Side-chain substitutions in a minibinder against a thioredoxin-dependent peroxiredoxin

The target was a thioredoxin-dependent peroxiredoxin from Actinomycetota.

Target sequence: MPELQVGDLAPEFSLIGTGGRPYRVREFAGNPIVLAFYPDDFSPVCTTQLRAYSASIDDFTQLGAVMLGISPQSLVSHESFTERLGIRFPLLCDEDRSVARNYGVLGPLGFYRRSVFVLDRGQRISYCHVSRAGLTFRSSDELLRAVQEAIDGSVDGPPRRG

Starting binder sequence: GPEYDFLLREFERRYRRLVELFERIREKESDPDVEESRKALPTFAENVIGSGDKEVLYYVVKEQNDVEADLEELLA

The predicted pose of the binder on its target:
């Protein structure tokens, strides 16, 4: 199965997220989107990662970007994680891992690889990082630059439909 | 206490396993993520131990297992 590449249309999904409502990726068309796939609520690396993104959330919002965290834990777990850490963006529940599978972020034993995708306003992947041995995560600064590039690409020369 | 000491021993055993796996991979053409994580491993361990928190130790074993699985795949 071919892996997703920059330029591909992001696979569709609808997942329940924190607040108990469904989130469809297509409902955010027109905005850049940061999708942060993370393996486990409460793990030390995931805690540090999501705190850092929450601390920067206003910078993402200033650019018009939507941030969504995705992991296979339950809504109850995501709500507890959000409350304990003060997470400032939705956490979506991919309990059967089907979204992770479609994005190509599952490891050899079916665990989530820590991954980030940035989608442009047309829902095409403009940046992708799928980690191996994920003790580190992409910094907010790197992701803010990726969002800016997704915006600039759309403004400077959006694909023509033609 | 005794529960914390047990979890700390498990963490340390798995830490040594990760060091071994990273050393075996060093000869391979490097994956930047693997090298980045290898470099982060000592600081990661110092932060986990420095927390003094058994809840942190409990969750960190899961992360160590995921890292081991990736490294073992690369060695295969």
């Amino acid at each position: 199965m071919p892996e997703l590449q920059v330029g591909d249309l992001a696979p569709e999904f609808s997942l329940i997220g924190t607040g108990g409502r469904p989130y469809r990726v297509r409902e955010f068309a027109g905005n850049p989107i940061v999708l942060a796939f993370y393996p486990d609520d409460f793990s030390p690396v995931c805690t540090t990662q999501l705190r850092a993104y929450s601390a920067s959330i206003d910078d993402f919002t200033q650019l018009g970007a939507v941030m969504l965290g995705i992991s296979p834990q339950s809504l109850v777990s995501h709500e507890s994680f959000t409350e304990r850490l003060g997470i400032r963006f939705p956490l979506l529940c991919d309990e059967d891992r089907s979204v992770a599978r479609n994005y190509g972020v599952l490891g050899p034993l079916g665990f989530y690889r820590r991954s980030v995708f940035v989608l442009d306003r047309g829902q095409r992947i403009s940046y992708c990082h799928v980690s191996r041995a994920g003790l580190t995560f992409r910094s907010s600064d790197e992701l803010l630059r990726a969002v800016q590039e997704a915006i600039d690409g759309s403004v400077d020369g959006p694909p023509r439909r033609g | 206490g005794p529960e914390y000491d047990f979890l700390l021993r498990e963490f340390e055993r798995r830490y040594r396993r990760l060091v071994e796996l990273f050393e075996r991979i060093r000869e391979k053409e490097s994956d930047p993520d693997v090298e980045e994580s290898r470099k982060a491993l000592p600081t990661f361990a110092e932060n986990v131990i420095g927390s003094g928190d058994k809840e942190v130790l409990y969750y960190v074993v899961k992360e160590q297992n995921d890292v081991e699985a990736d490294l073992e795949e690369l060695l295969a």

Every structure and every effect on binding described here was computed rather than measured.

For the binder substitution E63N, predicted binding suffered. In the starting design, which served as the baseline, Glu63 on helix 3 formed hydrogen bonds to the target's Ser43 and Val45 backbone and a salt bridge to its Arg114. Asparagine is shorter and uncharged, and probably could not span these partners, although the mutant could not be placed reliably on the target.

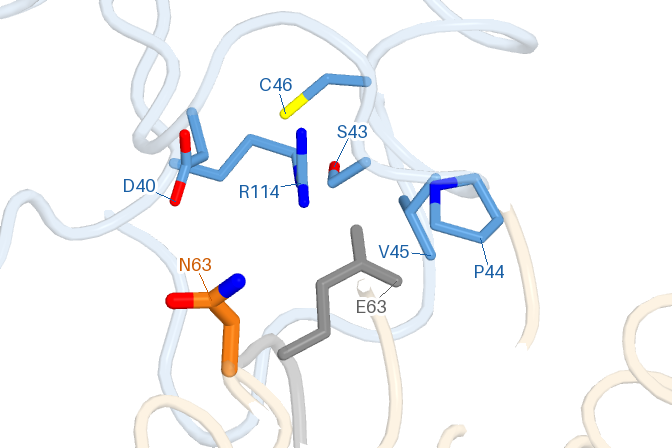
E63N laid onto the earlier design's pose, with the old side chain in gray, the new one in orange and target residues, including Ser43, Val45 and Arg114, in blue. Only one of the repeated predictions is pictured each time, with dashes for its possible hydrogen bonds; the discussion ignores those that don't recur across predictions.

Against the target, the L71H mutant was predicted to perform worse than the baseline. Leu71, on helix 3, had rested against Ala133 in a target loop. No dependable binding geometry emerged with histidine, so a mismatch between its polar ring and this small nonpolar contact remained an inference.

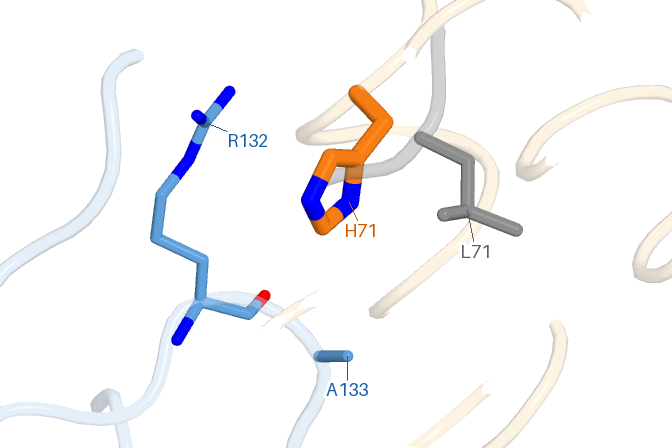
L71H beside target residues Arg132 and Ala133.

At the same position, L71V worsened predicted binding greatly. The mutant's placement was again uncertain. Valine retains a hydrocarbon side chain, so hydrophobicity alone seemed insufficient; leucine's longer reach toward target Ala133, or its greater preference for a helix, may have mattered.

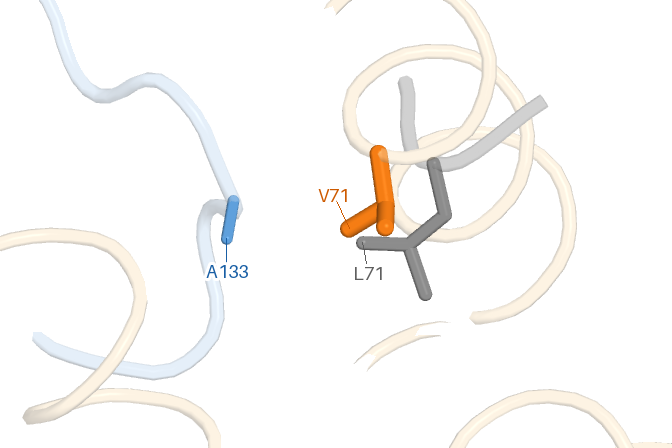
L71V beside target residue Ala133.

The substitution D70E was computed to be roughly affinity-neutral. Asp70, on helix 3, had touched the target's Phe111, paired with its Arg113 and hydrogen-bonded to its Ala133 backbone. The longer glutamate kept the Arg113 pairing and exchanged the rest for contact with target Pro108 and a salt bridge to target Arg132. Binder Ser37 and Glu63 lost hydrogen bonds to the target backbone, so gains and losses may have cancelled. Aspartate was retained.

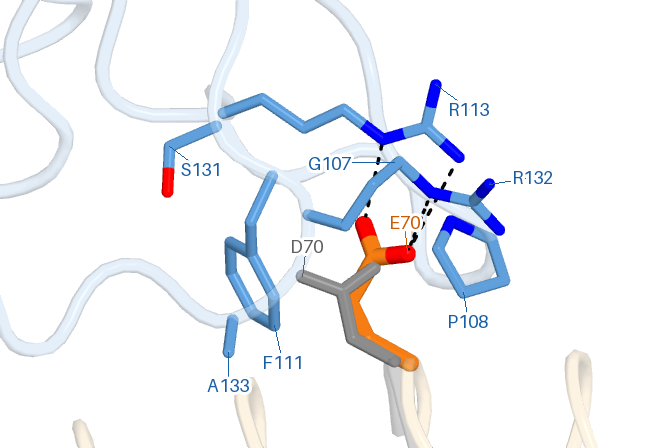
D70E among target residues Pro108, Phe111, Arg113, Arg132 and Ala133.

The D66Q mutant, built from the baseline, was predicted to be the stronger binder. Both side chains lay against target Phe111 from helix 3, and a neutral amide plausibly costs less to shield from water beside an aromatic ring than a carboxylate does. Elsewhere, binder Phe22 gained contact with target Leu135, while binder Ser37 and Asp70 gave up hydrogen bonds to the target's Ala133 backbone. This mutant became the baseline.

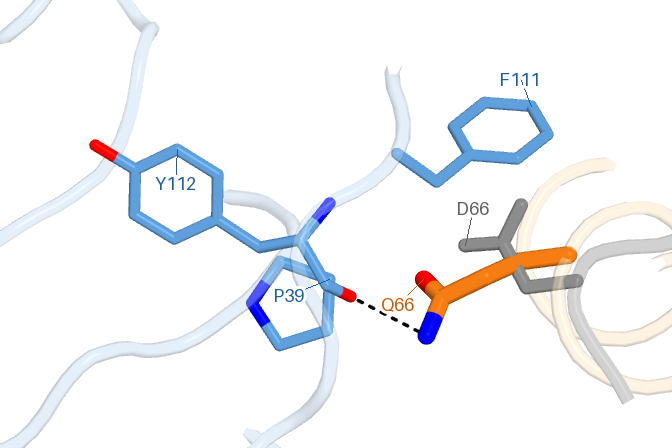
D66Q with target residues Pro39, Phe111 and Tyr112.

With E63V in place, predicted binding fell. Valine only grazed the target's Ser43, Pro44 and Leu135, and the hydrogen bonds and salt bridge of glutamate were gone. A nonpolar side chain cannot satisfy a hydroxyl, a backbone amide or an arginine, and a new contact between binder Tyr59 and target Ser43 apparently did not compensate.

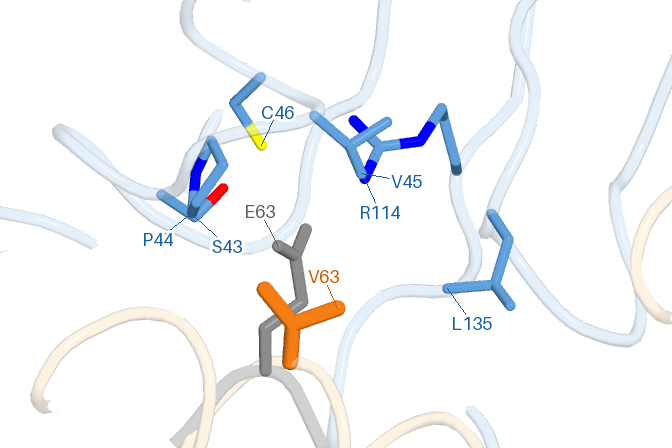
E63V with target residues Ser43, Pro44, Val45, Arg114 and Leu135.

As for F44S, modelled binding was essentially unaffected. Phe44, on helix 2, had covered the target's Pro44, Val45 and Leu135, whereas serine made no lasting contact. Binder Glu63 also lost its salt bridge to target Arg114. The contacts did not explain why these losses were tolerated, a reminder that a prominent interface residue need not be an essential one. The baseline kept phenylalanine.

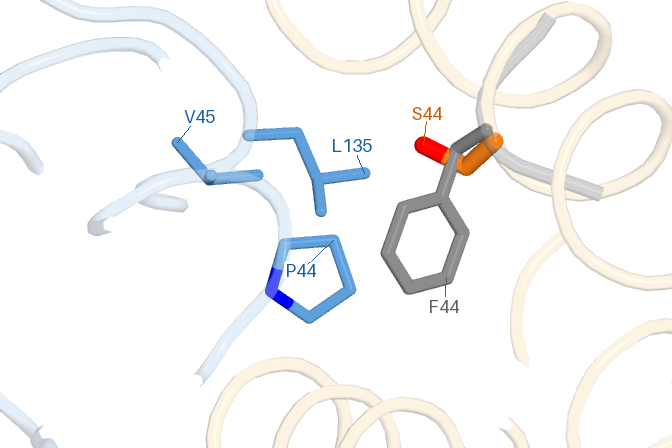
F44S opposite target residues Pro44, Val45 and Leu135.

The E63D mutant performed far worse against the target than the baseline in the predictions. Aspartate preserved the charge and the hydrogen bond to target Ser43, but no longer engaged the target's Val45 backbone or Arg114. Shorter by a methylene group, it also placed its carboxylate near target Asp40. Repulsion between these like charges could explain why the most conservative-looking substitution fared worse than asparagine or valine had.

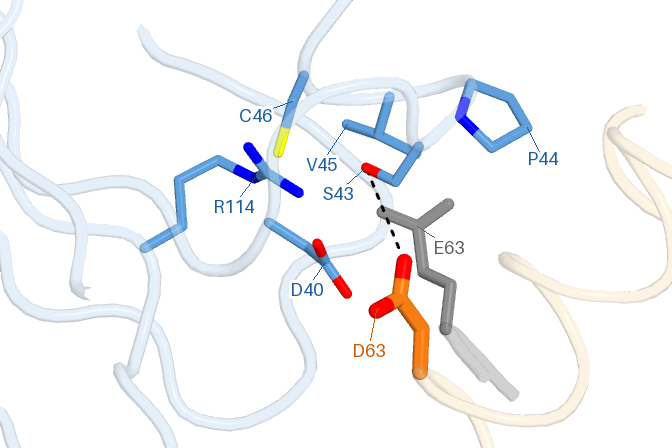
E63D with target residues Asp40, Ser43, Val45 and Arg114.

Next came N65I, which improved predicted binding. Position 65, on helix 3, only brushed target Phe111 with either side chain, and the contact gained lay elsewhere, in a hydrogen bond from binder Ser37 to the target's Gly134 backbone. Direct contacts thus explained little. Isoleucine suits a helix better than asparagine does and may have steadied the binder. The substitution joined D66Q in the baseline.

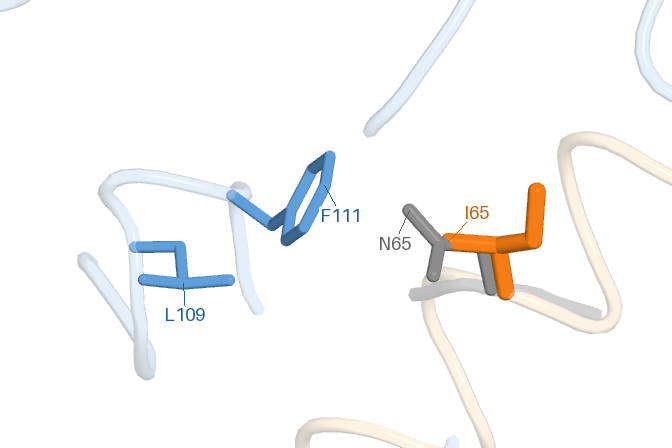
N65I near target residues Leu109 and Phe111.

The prediction for V67L was a reduction in affinity. Val67, on helix 3, touched target Leu135, and leucine extended that contact to target Ala133. Around it, however, binder Phe22 lost its hold on Leu135, binder Glu63 lost its hydrogen bond to the target's Val45 backbone, and other hydrogen bonds were rearranged or added. The extra bulk may have crowded neighbors that already fitted well.

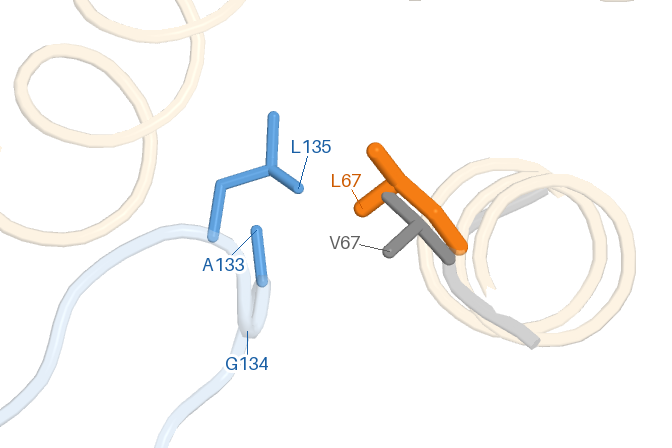
V67L against target residues Ala133, Gly134 and Leu135.

Made from the same baseline, the S37A mutant was by far the weaker binder in the computed comparison. Ser37, on helix 2, had hydrogen-bonded to the target backbone at Gly134 and Leu135. Alanine still fitted against the target's Ala133 and Leu135 but had no hydroxyl to offer. It probably left polar backbone groups of this loop covered and without a partner.

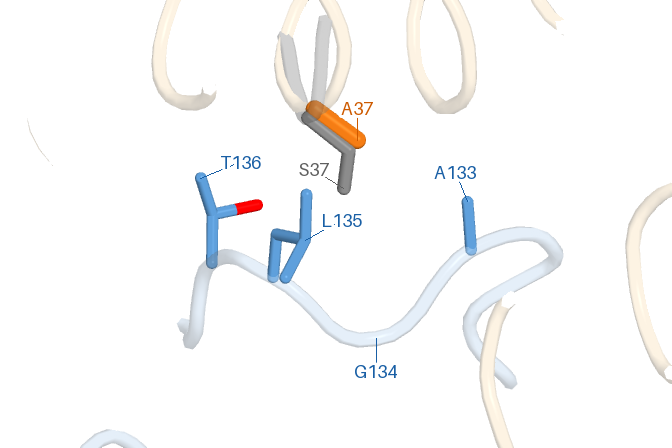
S37A beside target residues Ala133, Gly134, Leu135 and Thr136.

With E73D in place, predicted binding stayed about level. Near the end of helix 3, aspartate reproduced both the contact of glutamate with target Pro108 and its salt bridge to target Arg113. In contrast to position 63, this site seemed able to use an acid of either length. The substitution was not carried forward.

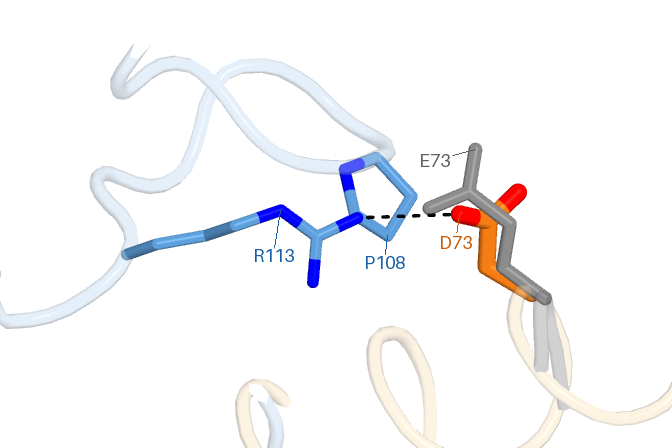
E73D with target residues Pro108 and Arg113.

In the case of E29K, computed binding suffered. Glu29 lay in a binder loop and made only glancing contact with target Arg132, while lysine had no persistent partner. Reversing the charge probably made the loop less attractive to that arginine, since electrostatic forces act beyond touching distance. Consistent with this, binder Asp31 lost its contact with Arg132.

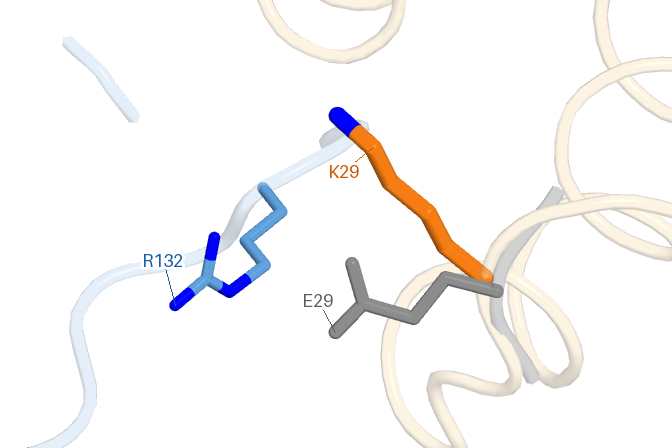
E29K near target residue Arg132.

Against the target, the Y59I mutant was expected to perform worse than the baseline. Tyr59, on helix 3, had leaned on target Phe42, and isoleucine touched both that residue and the adjacent Ser43. A branched aliphatic group may have been a poorer partner for phenylalanine than an aromatic ring. The effect could also have been indirect, because binder Leu41 and Phe44 lost contact with target Leu135 and Pro44, respectively.

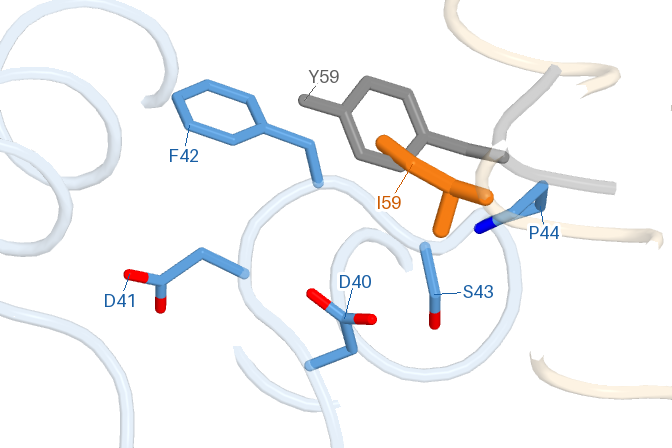
Y59I with target residues Phe42, Ser43 and Pro44.

A further substitution, E36V, sharply worsened predicted binding. Glu36, on helix 2, had formed a hydrogen bond to target Thr136 and a salt bridge to target Arg138. Valine still touched the threonine but could supply neither polar interaction, and binder Ser37 and Glu63 lost hydrogen bonds to the target backbone as well. The glutamate appeared to help hold the wider interface in position.

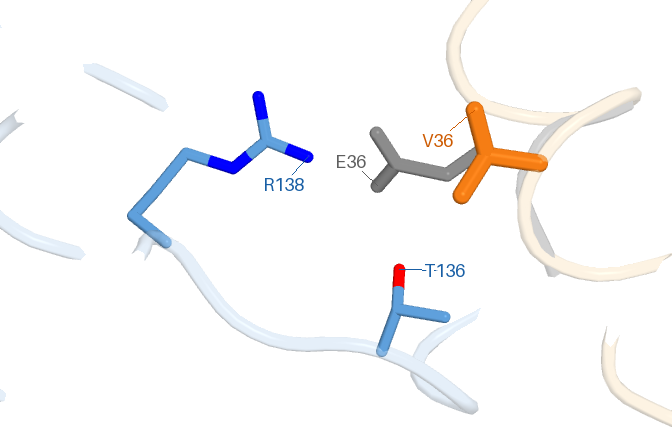
E36V facing target residues Thr136 and Arg138.

The predictions classed F44Y as about neutral for affinity. Tyrosine kept contact with the target's Val45 and Leu135 but not with its Pro44, which binder Glu63 now touched. Together with the serine mutant, this suggested that position 44 was fairly indifferent to size and polarity. Phenylalanine again stayed in the baseline.

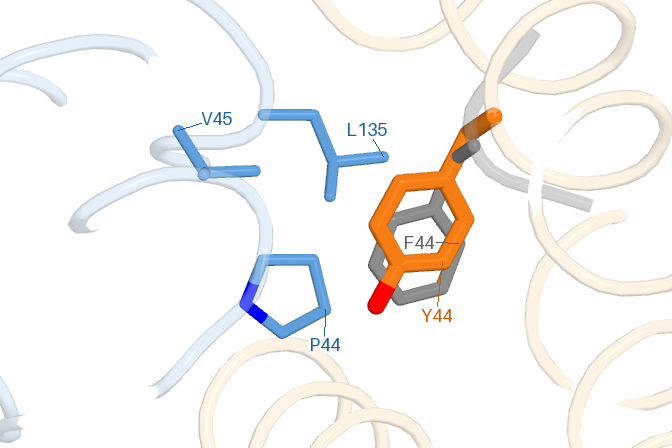
F44Y opposite target residues Pro44, Val45 and Leu135.

The V60G mutant was derived from the baseline and was predicted to be much the stronger binder. Val60, on helix 3, had pressed against Pro44 in a target helix. Glycine scarcely touched the proline, which instead met Val48 of binder helix 2. Glycine usually destabilizes a helix, so the gain suggested that valine had been an obstacle and that its removal let the proline settle closer to the binder. The substitution was added to the baseline.

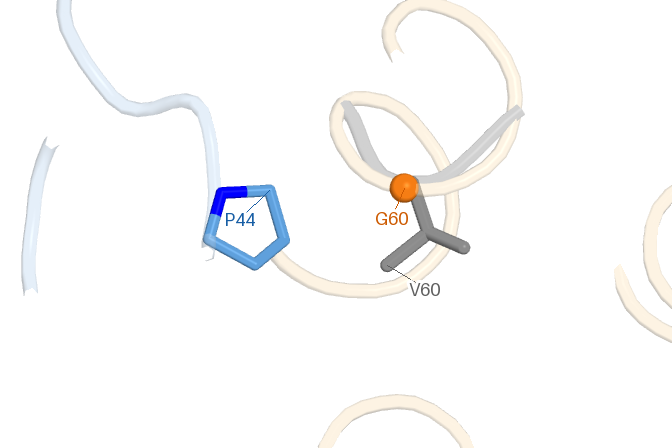
V60G beside target residue Pro44.

With Q66M in place, predicted binding held roughly steady. Gln66 now lay against the target's Pro39 and Phe111, and methionine kept these contacts while also reaching its Asp40. The similar showing of an amide and a thioether fitted the idea that this position preferred a longer, uncharged side chain to aspartate, with little regard for polarity. Glutamine was retained.

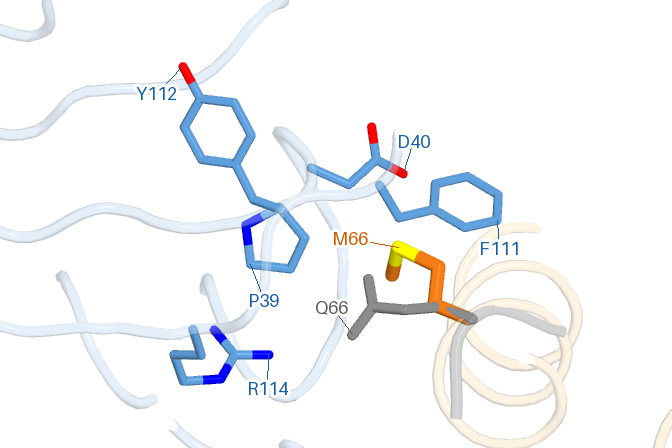
Q66M with target residues Pro39, Asp40 and Phe111.

The best design overall carried V60G, N65I and D66Q, and was predicted to bind far better than the starting design, with a confidently modelled interface.

Final binder sequence: GPEYDFLLREFERRYRRLVELFERIREKESDPDVEESRKALPTFAENVIGSGDKEVLYYGVKEQIQVEADLEELLA

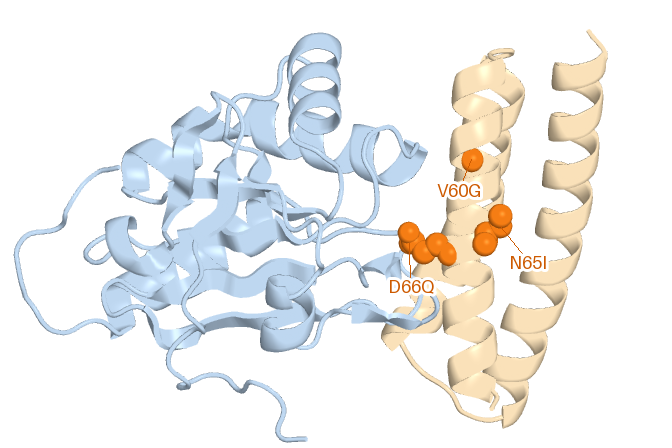
The whole final complex, with the target in pale blue, the binder in pale orange and the side chains that differ from the start as orange spheres.

The predictions favored a binder anchored by precisely fitted polar groups on helices 2 and 3. They called for glutamate at position 36, facing the target's Thr136 and Arg138; serine at 37, bonding to the target backbone around Leu135; and glutamate at 63, long enough to reach the target's Ser43, Val45 and Arg114 while avoiding its Asp40. Around these anchors they preferred tyrosine at 59 against target Phe42, valine at 67 against target Leu135, and leucine at 71. They also rewarded glycine at 60 opposite target Pro44, an uncharged glutamine or methionine at 66 beside target Phe111, and isoleucine at 65, whose benefit was probably indirect.

Binder position 44 tolerated both a small and an aromatic replacement, and positions 70 and 73 accepted either acid opposite target Arg113. The predictions disfavored shortening or neutralizing the acid at 63, removing the polar groups at 36 and 37, placing a positive charge at 29, exchanging the ring at 59 for isoleucine, enlarging the side chain at 67, and putting valine or histidine at 71. Additional contacts did not reliably improve predicted binding, which seemed to depend more on placing each polar group at a suitable distance and leaving the target enough room.